Student: Which surface does this nanobody cover on its target, a kinase-like domain-containing protein from Glomeraceae? Both chains are numbered sequentially, without an antibody scheme.

Target: MHRRLDFCSRIIRILGISFDEITKEYLFIMQYADGGDLRNYLKHHFSELTWEDHKIQLAYQVTEGIKYLHGENILHRDLHSKNVVIHKGEAKIIDLGIAKSTETETNLHSSVLGMIPYIDPKLLENCFYKYDKRSDIYSLGVLMWELSSGVPPFNNNDVKLLAIHLINGQREVPIPNTPEEYLKLYQSCWNREPAVRPSIEKVFNKLEKMLNIPTNTNDDNNDDYDDDDDDDDDDAINESLSDEEADPTINDLVLS

Starting nanobody: EVQLVESGGGVVQPGGSLRLSCVASRIILRLRPVAWYRQTPGNQRDWLATIYRSGKTEYADSVKGRFTVSRDNAKNTVYLQMNSLRPEDTALYYCRDSVRGYWGQGTLVTVSS

Here is the predicted structure of the unmutated complex.
Amino acid sequence: MHRRLDFCSRIIRILGISFDEITKEYLFIMQYADGGDLRNYLKHHFSELTWEDHKIQLAYQVTEGIKYLHGENILHRDLHSKNVVIHKGEAKIIDLGIAKSTETETNLHSSVLGMIPYIDPKLLENCFYKYDKRSDIYSLGVLMWELSSGVPPFNNNDVKLLAIHLINGQREVPIPNTPEEYLKLYQSCWNREPAVRPSIEKVFNKLEKMLNIPTNTNDDNNDDYDDDDDDDDDDAINESLSDEEADPTINDLVLS
Amino acid sequence: EVQLVESGGGVVQPGGSLRLSCVASRIILRLRPVAWYRQTPGNQRDWLATIYRSGKTEYADSVKGRFTVSRDNAKNTVYLQMNSLRPEDTALYYCRDSVRGYWGQGTLVTVSS
Repeated sequence: MHRRLDFCSRIIRILGISFDEITKEYLFIMQYADGGDLRNYLKHHFSELTWEDHKIQLAYQVTEGIKYLHGENILHRDLHSKNVVIHKGEAKIIDLGIAKSTETETNLHSSVLGMIPYIDPKLLENCFYKYDKRSDIYSLGVLMWELSSGVPPFNNNDVKLLAIHLINGQREVPIPNTPEEYLKLYQSCWNREPAVRPSIEKVFNKLEKMLNIPTNTNDDNNDDYDDDDDDDDDDAINESLSDEEADPTINDLVLS
Repeated sequence: EVQLVESGGGVVQPGGSLRLSCVASRIILRLRPVAWYRQTPGNQRDWLATIYRSGKTEYADSVKGRFTVSRDNAKNTVYLQMNSLRPEDTALYYCRDSVRGYWGQGTLVTVSS
């Protein structure tokens, strides 16, 4: 049994590169995806996609893939709509590894220019800034907007000026009729300050609630509340002991 | 432990009909897309039909007009009504929760003269 069967079903790895002698092209070898990449899928199918049936589900599935990677302490580093594929209406993330580098060199200008909207502004501002999980969260936020709009982010902008504008806080405008919780979530993901961005676990949990997916059996009766201060939960992921120490309420406040 | 259980398979003559059922535990089928697939030996599973949360349905060209997907929310059940069955419809039939990717164990349909 090959170890690739152990990977998350939301991730597709590039298995190799082959050369087609007839077309004289290099080809990626990977699992077949009948919907192609997300960029083309949106271009051809967006008018058929609804919030109730499609858009939140696609965001959830992309998030599930990132959640798997981050749980393994793996950074995606190149999250954008051409690295998401659609198969049977379900989203999967492409894990490109090293196999993409040769193809990227031949398309450097157009590929790089199209990717700037997905790049964490801290990296646009300072190339020595350390990429971390929160940089993937920024890219996810841009993807969530793209799912709402059906078009590439900043499609008609001058790329050189765009990087400066992104550093200074420019973001795409919300699309009319975007569900409020979805909008609030992606705006938090693409905050200029990484410390404000939610963890992948928080993004995943909020998307689950929007889909009304039953979670673990314990606890989840507060579906109507928006009272979560999400910024503090990221610190709790460290499982630090600070919260347990600060609040004596666990014991004596309510119960005794 | 989410479970999807298909039933209703069996042996039927060409031109006959069968209704397959997909019942779920621990998930609510009306809140997510549910799809039907089939598989012949040595081949990948082929998509047949999907019913979405809204109730909208989609079908593969190979089964349009012959197969109908529906659901009964009170029973947490999704159905596949198969009419005008042909020998090439002989396969193991699966339902799938398209959000989390859960599969059932399958139910066998044999169309033979």

Tutor: It spans the target's helical Q57, Y60, Q61, E208 and L211, loop residues R10, E52, D53, H54 and K88, and strand residue E90. Every structure and shift in binding here is computed, not measured.

Student: What does Y52→I + S98→N + V99→Y do?

Tutor: In CDR2, Y52 rests against target D53 and H54. In CDR3, S98 hydrogen-bonds to target Q61 and E90, while V99 meets R10, Q57 and Y60. The variant ranks far lower, with no reliable pose. Tyrosine may crowd valine's site, but no substitution is isolated.

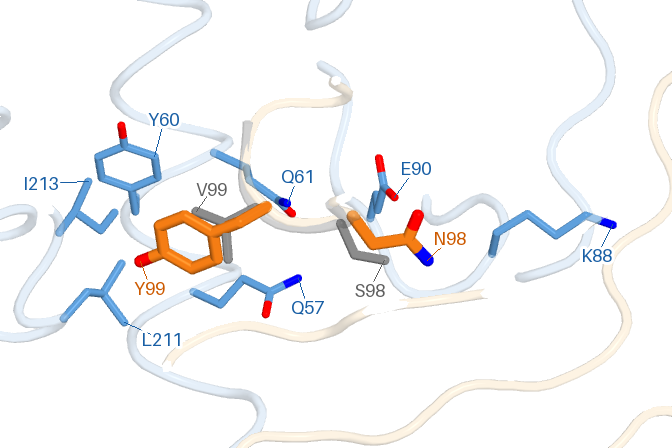
V99→Y and S98→N overlaid on the earlier pose near target Q57, Y60 and E90, with old side chains gray, new ones orange and target residues blue. These views use one predicted model apiece and draw its polar contacts as dashes; the description keeps to bonds found in a majority of the models.

Student: And I28→N?

Tutor: This CDR1 isoleucine has no lasting target contact. The variant outperforms in silico and becomes the incumbent, the design to beat. Asparagine has none either, but binder L31 now touches target N212, suggesting an indirect effect through the loop.

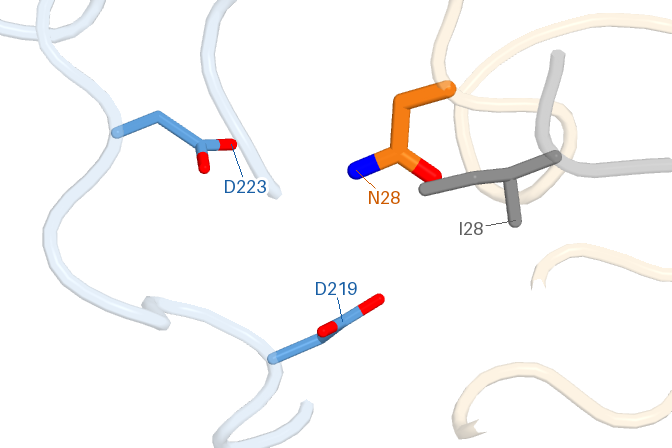
I28→N with target D219 and D223.

Student: L31→I + R53→L?

Tutor: L31 touches target N212. CDR2's R53 lies against target E52 and hydrogen-bonds to the L211 and I213 backbone. Ranking falls far lower, and no dependable pose emerges. Leucine cannot make arginine's side-chain bonds, though either substitution could contribute.

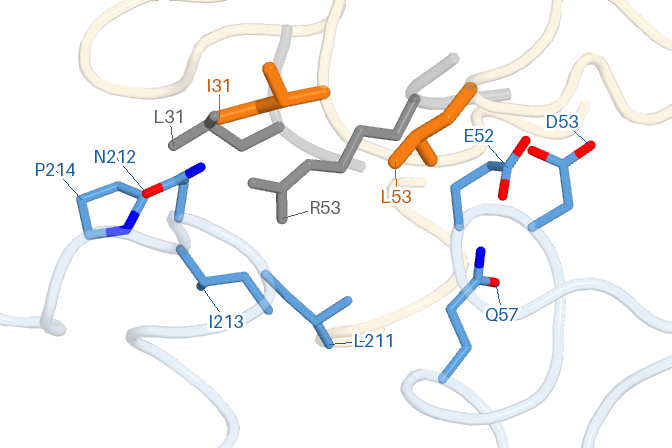
R53→L and L31→I near target E52, L211 and N212.

Student: What about L29→A + L31→I + R100→H?

Tutor: L29 has no stable partner, and L31 meets target N212. CDR3's R100 lies against and hydrogen-bonds to target Y60, and forms a salt bridge with E208. This combination underperforms in silico. Histidine touches Y60 and I213 in a shifted pose, and I31 lacks the N212 contact. Losing R100's polar bonds is one plausible cost.

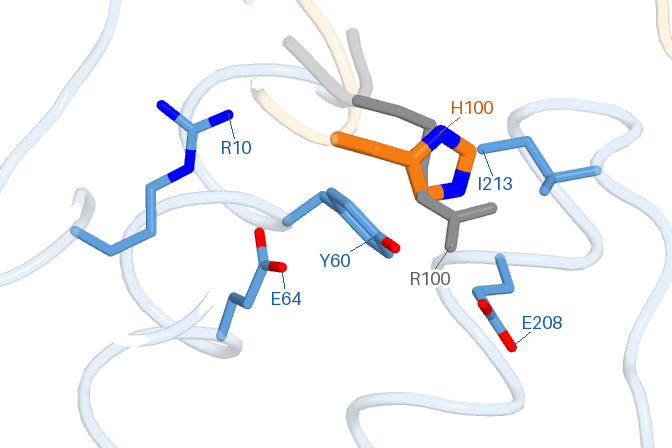
R100→H near target Y60, E208 and I213.

Student: R30→E?

Tutor: R30, in CDR1, makes no persistent contact. The variant ranks lower. Glutamate finds no partner, the pose moves, and binder V99 loses its backbone bond to target Q61. Negative charge may suit this acidic target poorly.

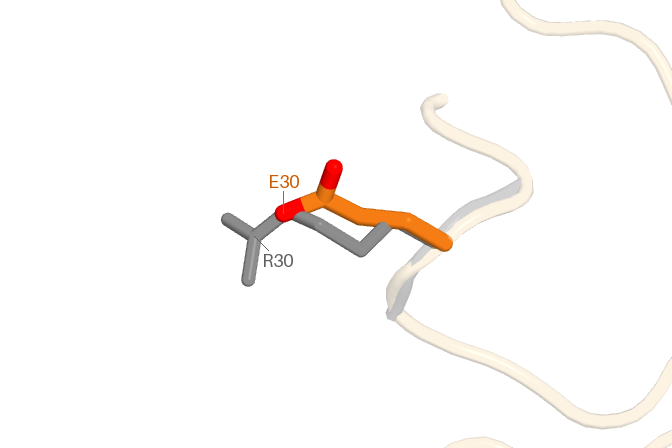
R30→E with the old binder overlaid on the new pose and no target residue close enough to draw.

Student: How does R32→N + P33→T fare?

Tutor: In CDR1, R32 hydrogen-bonds to target N212 and P33 sits against Q57. The pair ranks higher and is kept. N32 has no regular contact and T33 only grazes target D53 and Q57, but the binder resettles with R53 against target L211. Replacing proline may free the loop.

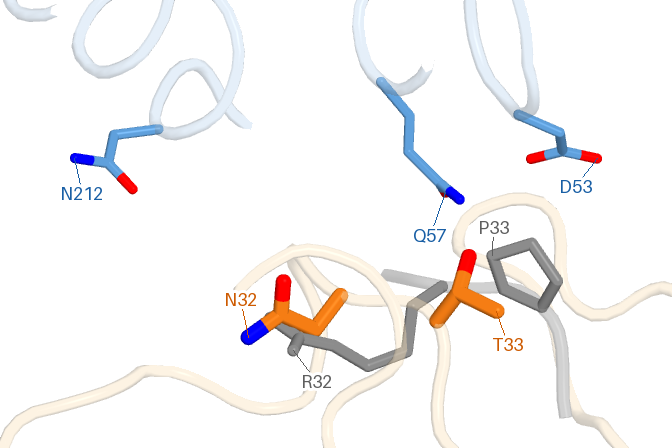
P33→T and R32→N near target D53, Q57 and N212.

Student: R53→F?

Tutor: R53 touches target E52 and L211 and bonds to the latter's backbone. The variant underperforms heavily in silico, with no trustworthy pose. A neutral ring probably cannot replace a flexible, positive side chain beside acidic E52 and D53.

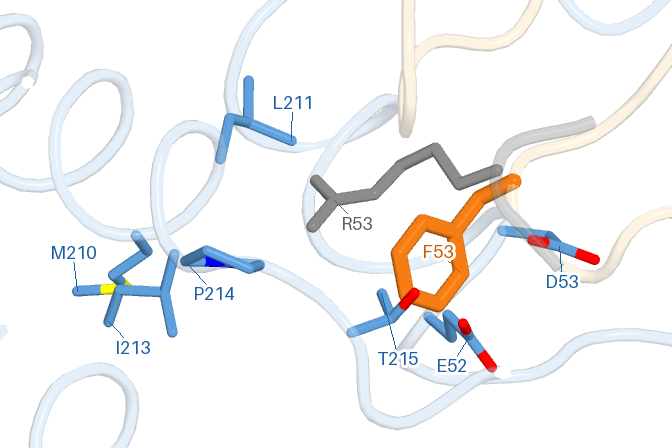
R53→F overlaid on the earlier pose near target E52, D53 and L211.

Student: And R100→S?

Tutor: R100 forms the salt bridge with target E208. Serine ranks far lower, leaving the pose uncertain. It likely lacks the reach and charge this site favors.

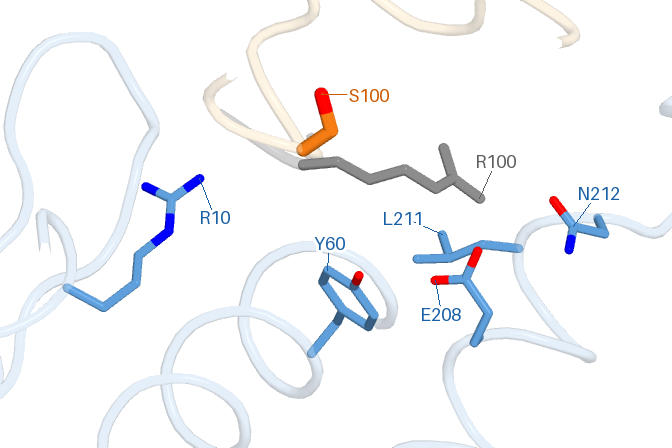
R100→S overlaid on the earlier pose near target Y60 and E208.

Student: N32→R + R53→L + R100→H?

Tutor: N32 has no steady partner, R53 engages target E52 and L211, and R100 pairs with E208. This variant also ranks far lower, without a credible pose. Removing the two engaged arginines probably explains it, so we learn little about position 32.

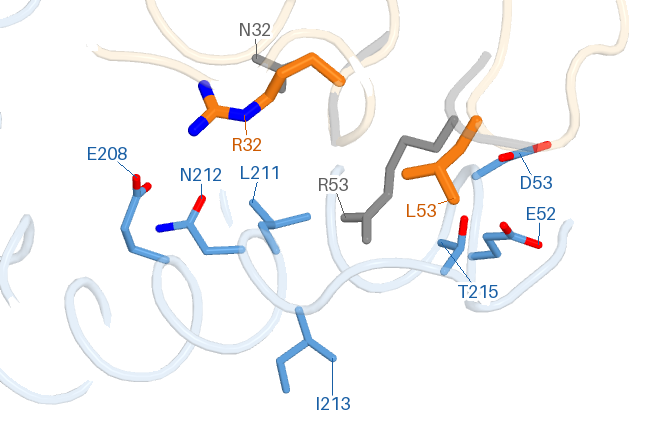
R53→L and N32→R overlaid on the earlier pose near target E52, L211 and N212.

Student: What happens with S54→A?

Tutor: CDR2's S54 bonds to target D53 through both backbone and side chain. Alanine underperforms in silico. It keeps the backbone bond and touches target E52 as the pose shifts, but the missing hydroxyl bond seems to matter more.

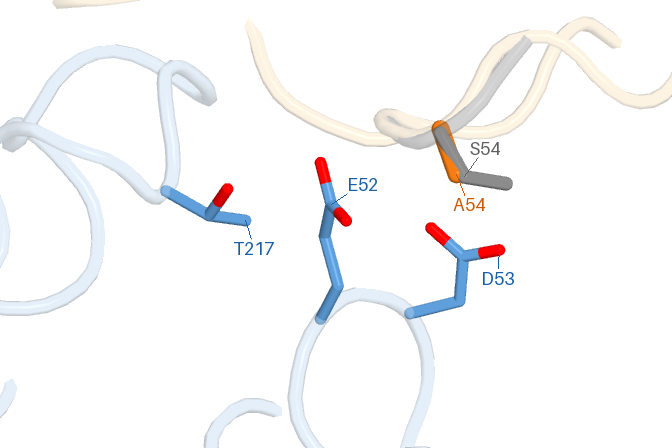
S54→A near target E52 and D53.

Student: L29→A by itself?

Tutor: L29 still has no consistent contact. The variant ranks higher and becomes the incumbent. Alanine just brushes target N212, while binder R30 now meets N212 and N32 bonds to the target's L211 backbone. Binder L31, W47 and R53 give up packing contacts. The smaller side chain may let CDR1 settle differently.

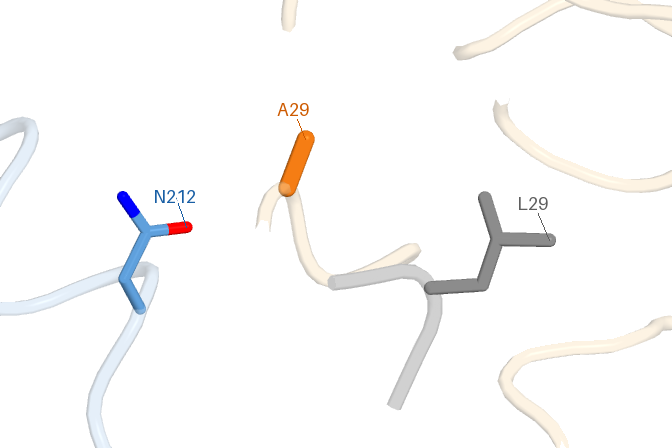
L29→A near target N212, with the old binder overlaid on the new pose.

Student: L31→I + N32→R + T33→M?

Tutor: L31 now lacks a partner, N32 touches target L211 and bonds to its backbone, and T33 hydrogen-bonds to Q57. The combination outperforms the incumbent in silico and replaces it. I31 stays unengaged, R32 bonds to the backbone of target E52 and L211, and M33 lies across Q57 and G89. Framework W47 regains target K88, while R53 loses its bonds to L211 and I213. Longer side chains plausibly bridge the site better, though the credit cannot be divided.

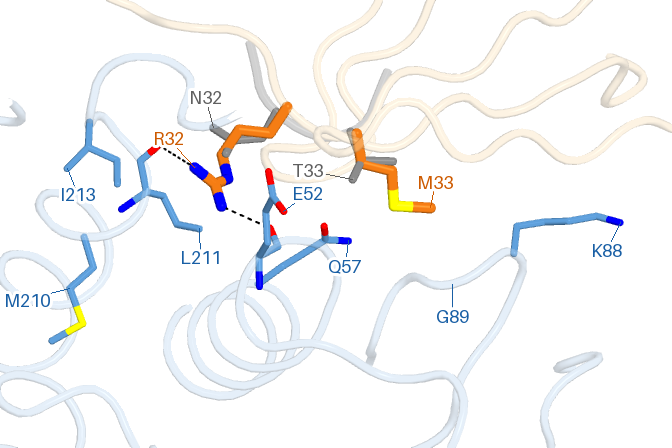
N32→R and T33→M near target E52, Q57, G89 and L211.

Student: V99→I?

Tutor: V99 nestles against target Q57 and Y60, its backbone bonding to R10 and Q61. Isoleucine ranks lower. It keeps all these contacts and adds target L211, so contacts alone do not explain the result. The pose moves, perhaps to accommodate the extra bulk.

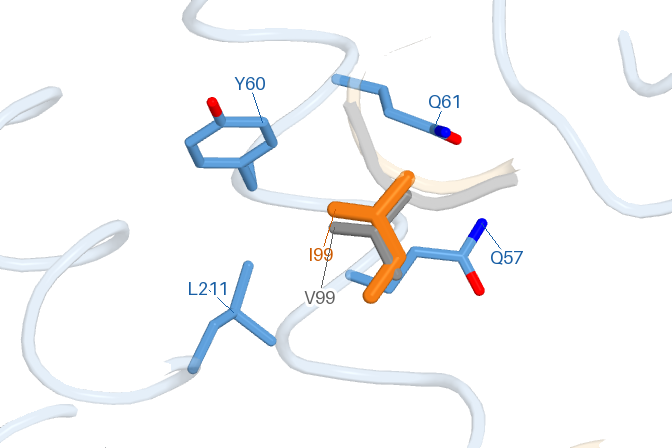
V99→I near target Q57, Y60, Q61 and L211.

Student: M33→S + S98→T?

Tutor: M33 covers target Q57 and G89, while S98 bonds to Q61 and E90. Together the substitutions underperform in silico. S33 bonds to Q57 but misses G89, and T98 touches E90 without bonding to it. Binder W47 and Y52 also lose target K88 and H54, respectively. Either substitution could loosen the fit.

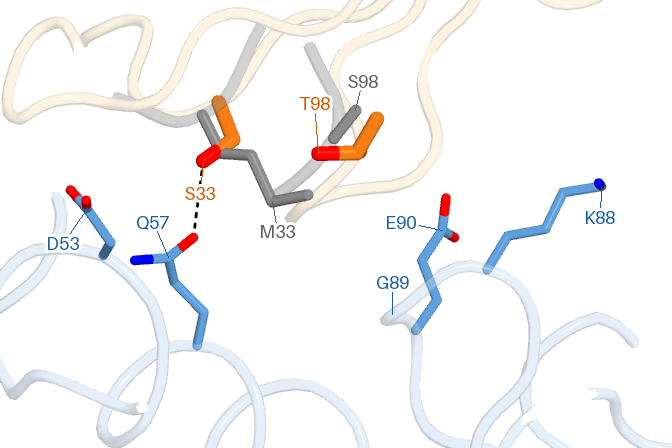
S98→T and M33→S near target Q57, G89 and E90.

Student: R96→Y + R100→Y?

Tutor: CDR3's R96 forms a salt bridge with target E90, despite the like charge of nearby target R10. R100 now touches target Y60 and bonds to N212. The ranking is far lower, and no convincing pose appears. Tyrosines probably cannot replace the arginines' charge and reach.

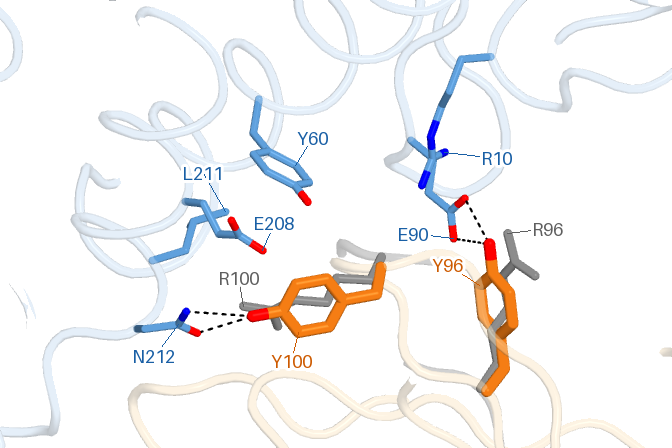
R100→Y and R96→Y overlaid on the earlier pose near target R10, Y60 and E90.

Student: R32→Y + Y52→F?

Tutor: R32 bonds to the backbone of target E52 and L211, and Y52 rests on D53 and H54. The variant ranks lower. Y32 merely touches target N212, F52 keeps only D53, and binder M33 leaves G89. Binder R53 regains target L211, which apparently does not compensate.

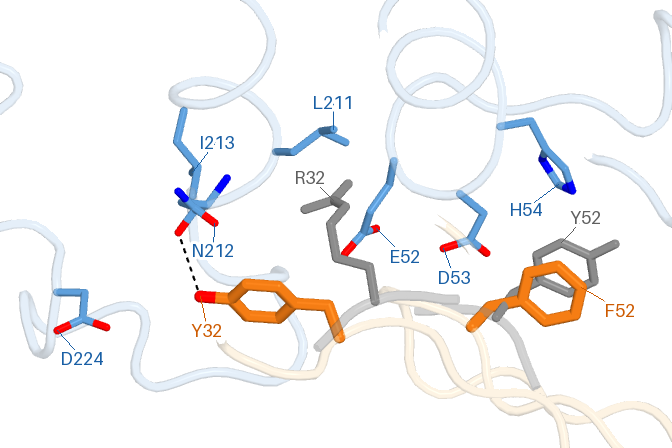
R32→Y and Y52→F near target E52, D53, H54 and L211.

Student: M33→Q + R53→Q?

Tutor: M33 spans target Q57 and G89, while R53 touches E52 and bonds through its backbone to D53. This pair underperforms in silico. Q53 preserves those contacts in a shifted pose, but Q33 only skims target D53. Lost methionine packing, lost charge or both may be responsible.

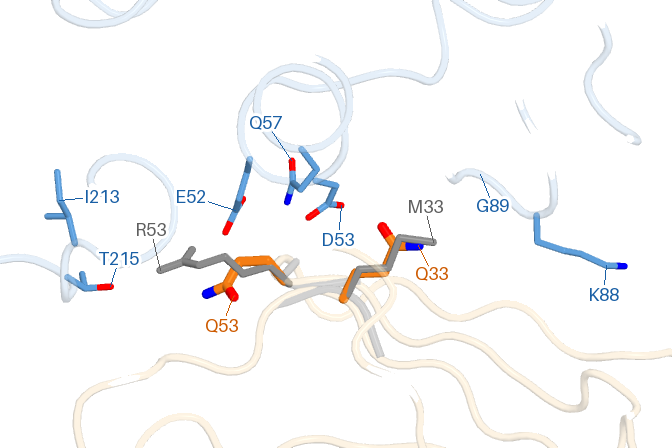
R53→Q and M33→Q near target E52, D53, Q57 and G89.

Student: Which design ranks highest overall?

Tutor: The incumbent, carrying I28→N + L29→A + L31→I + P33→M, all in CDR1, with R32 restored. It ranks far higher than the start, and its interface is predicted with confidence.

Final nanobody: EVQLVESGGGVVQPGGSLRLSCVASRINARIRMVAWYRQTPGNQRDWLATIYRSGKTEYADSVKGRFTVSRDNAKNTVYLQMNSLRPEDTALYYCRDSVRGYWGQGTLVTVSS

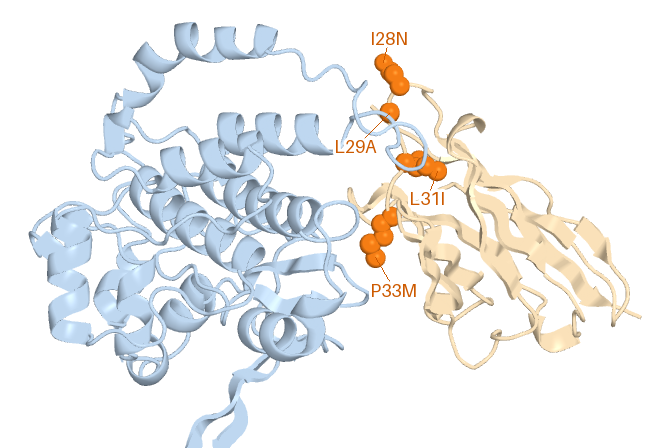
The final complex, with the target pale blue, the binder pale orange and side chains differing from the start as orange spheres.

Student: So what does this target want from a binder?

Tutor: The predictions favor arginine at binder 53 beside target E52 and D53, and at 100 against Y60. They favor serine's hydroxyl at 54 for target D53, and compact valine at 99 against Q57 and Y60. In CDR1, polar asparagine at 28 and small alanine at 29 seem to help indirectly.

Other preferences are less certain, because those positions change only in combination. They are arginine at 32 for the target's E52 and L211 backbone, methionine at 33 over Q57 and G89, tyrosine at 52 against D53 and H54, and arginine at 96 with serine at 98 for E90. Avoid neutral replacements at 53 and 100, glutamate at 30, alanine at 54 and extra bulk at 99.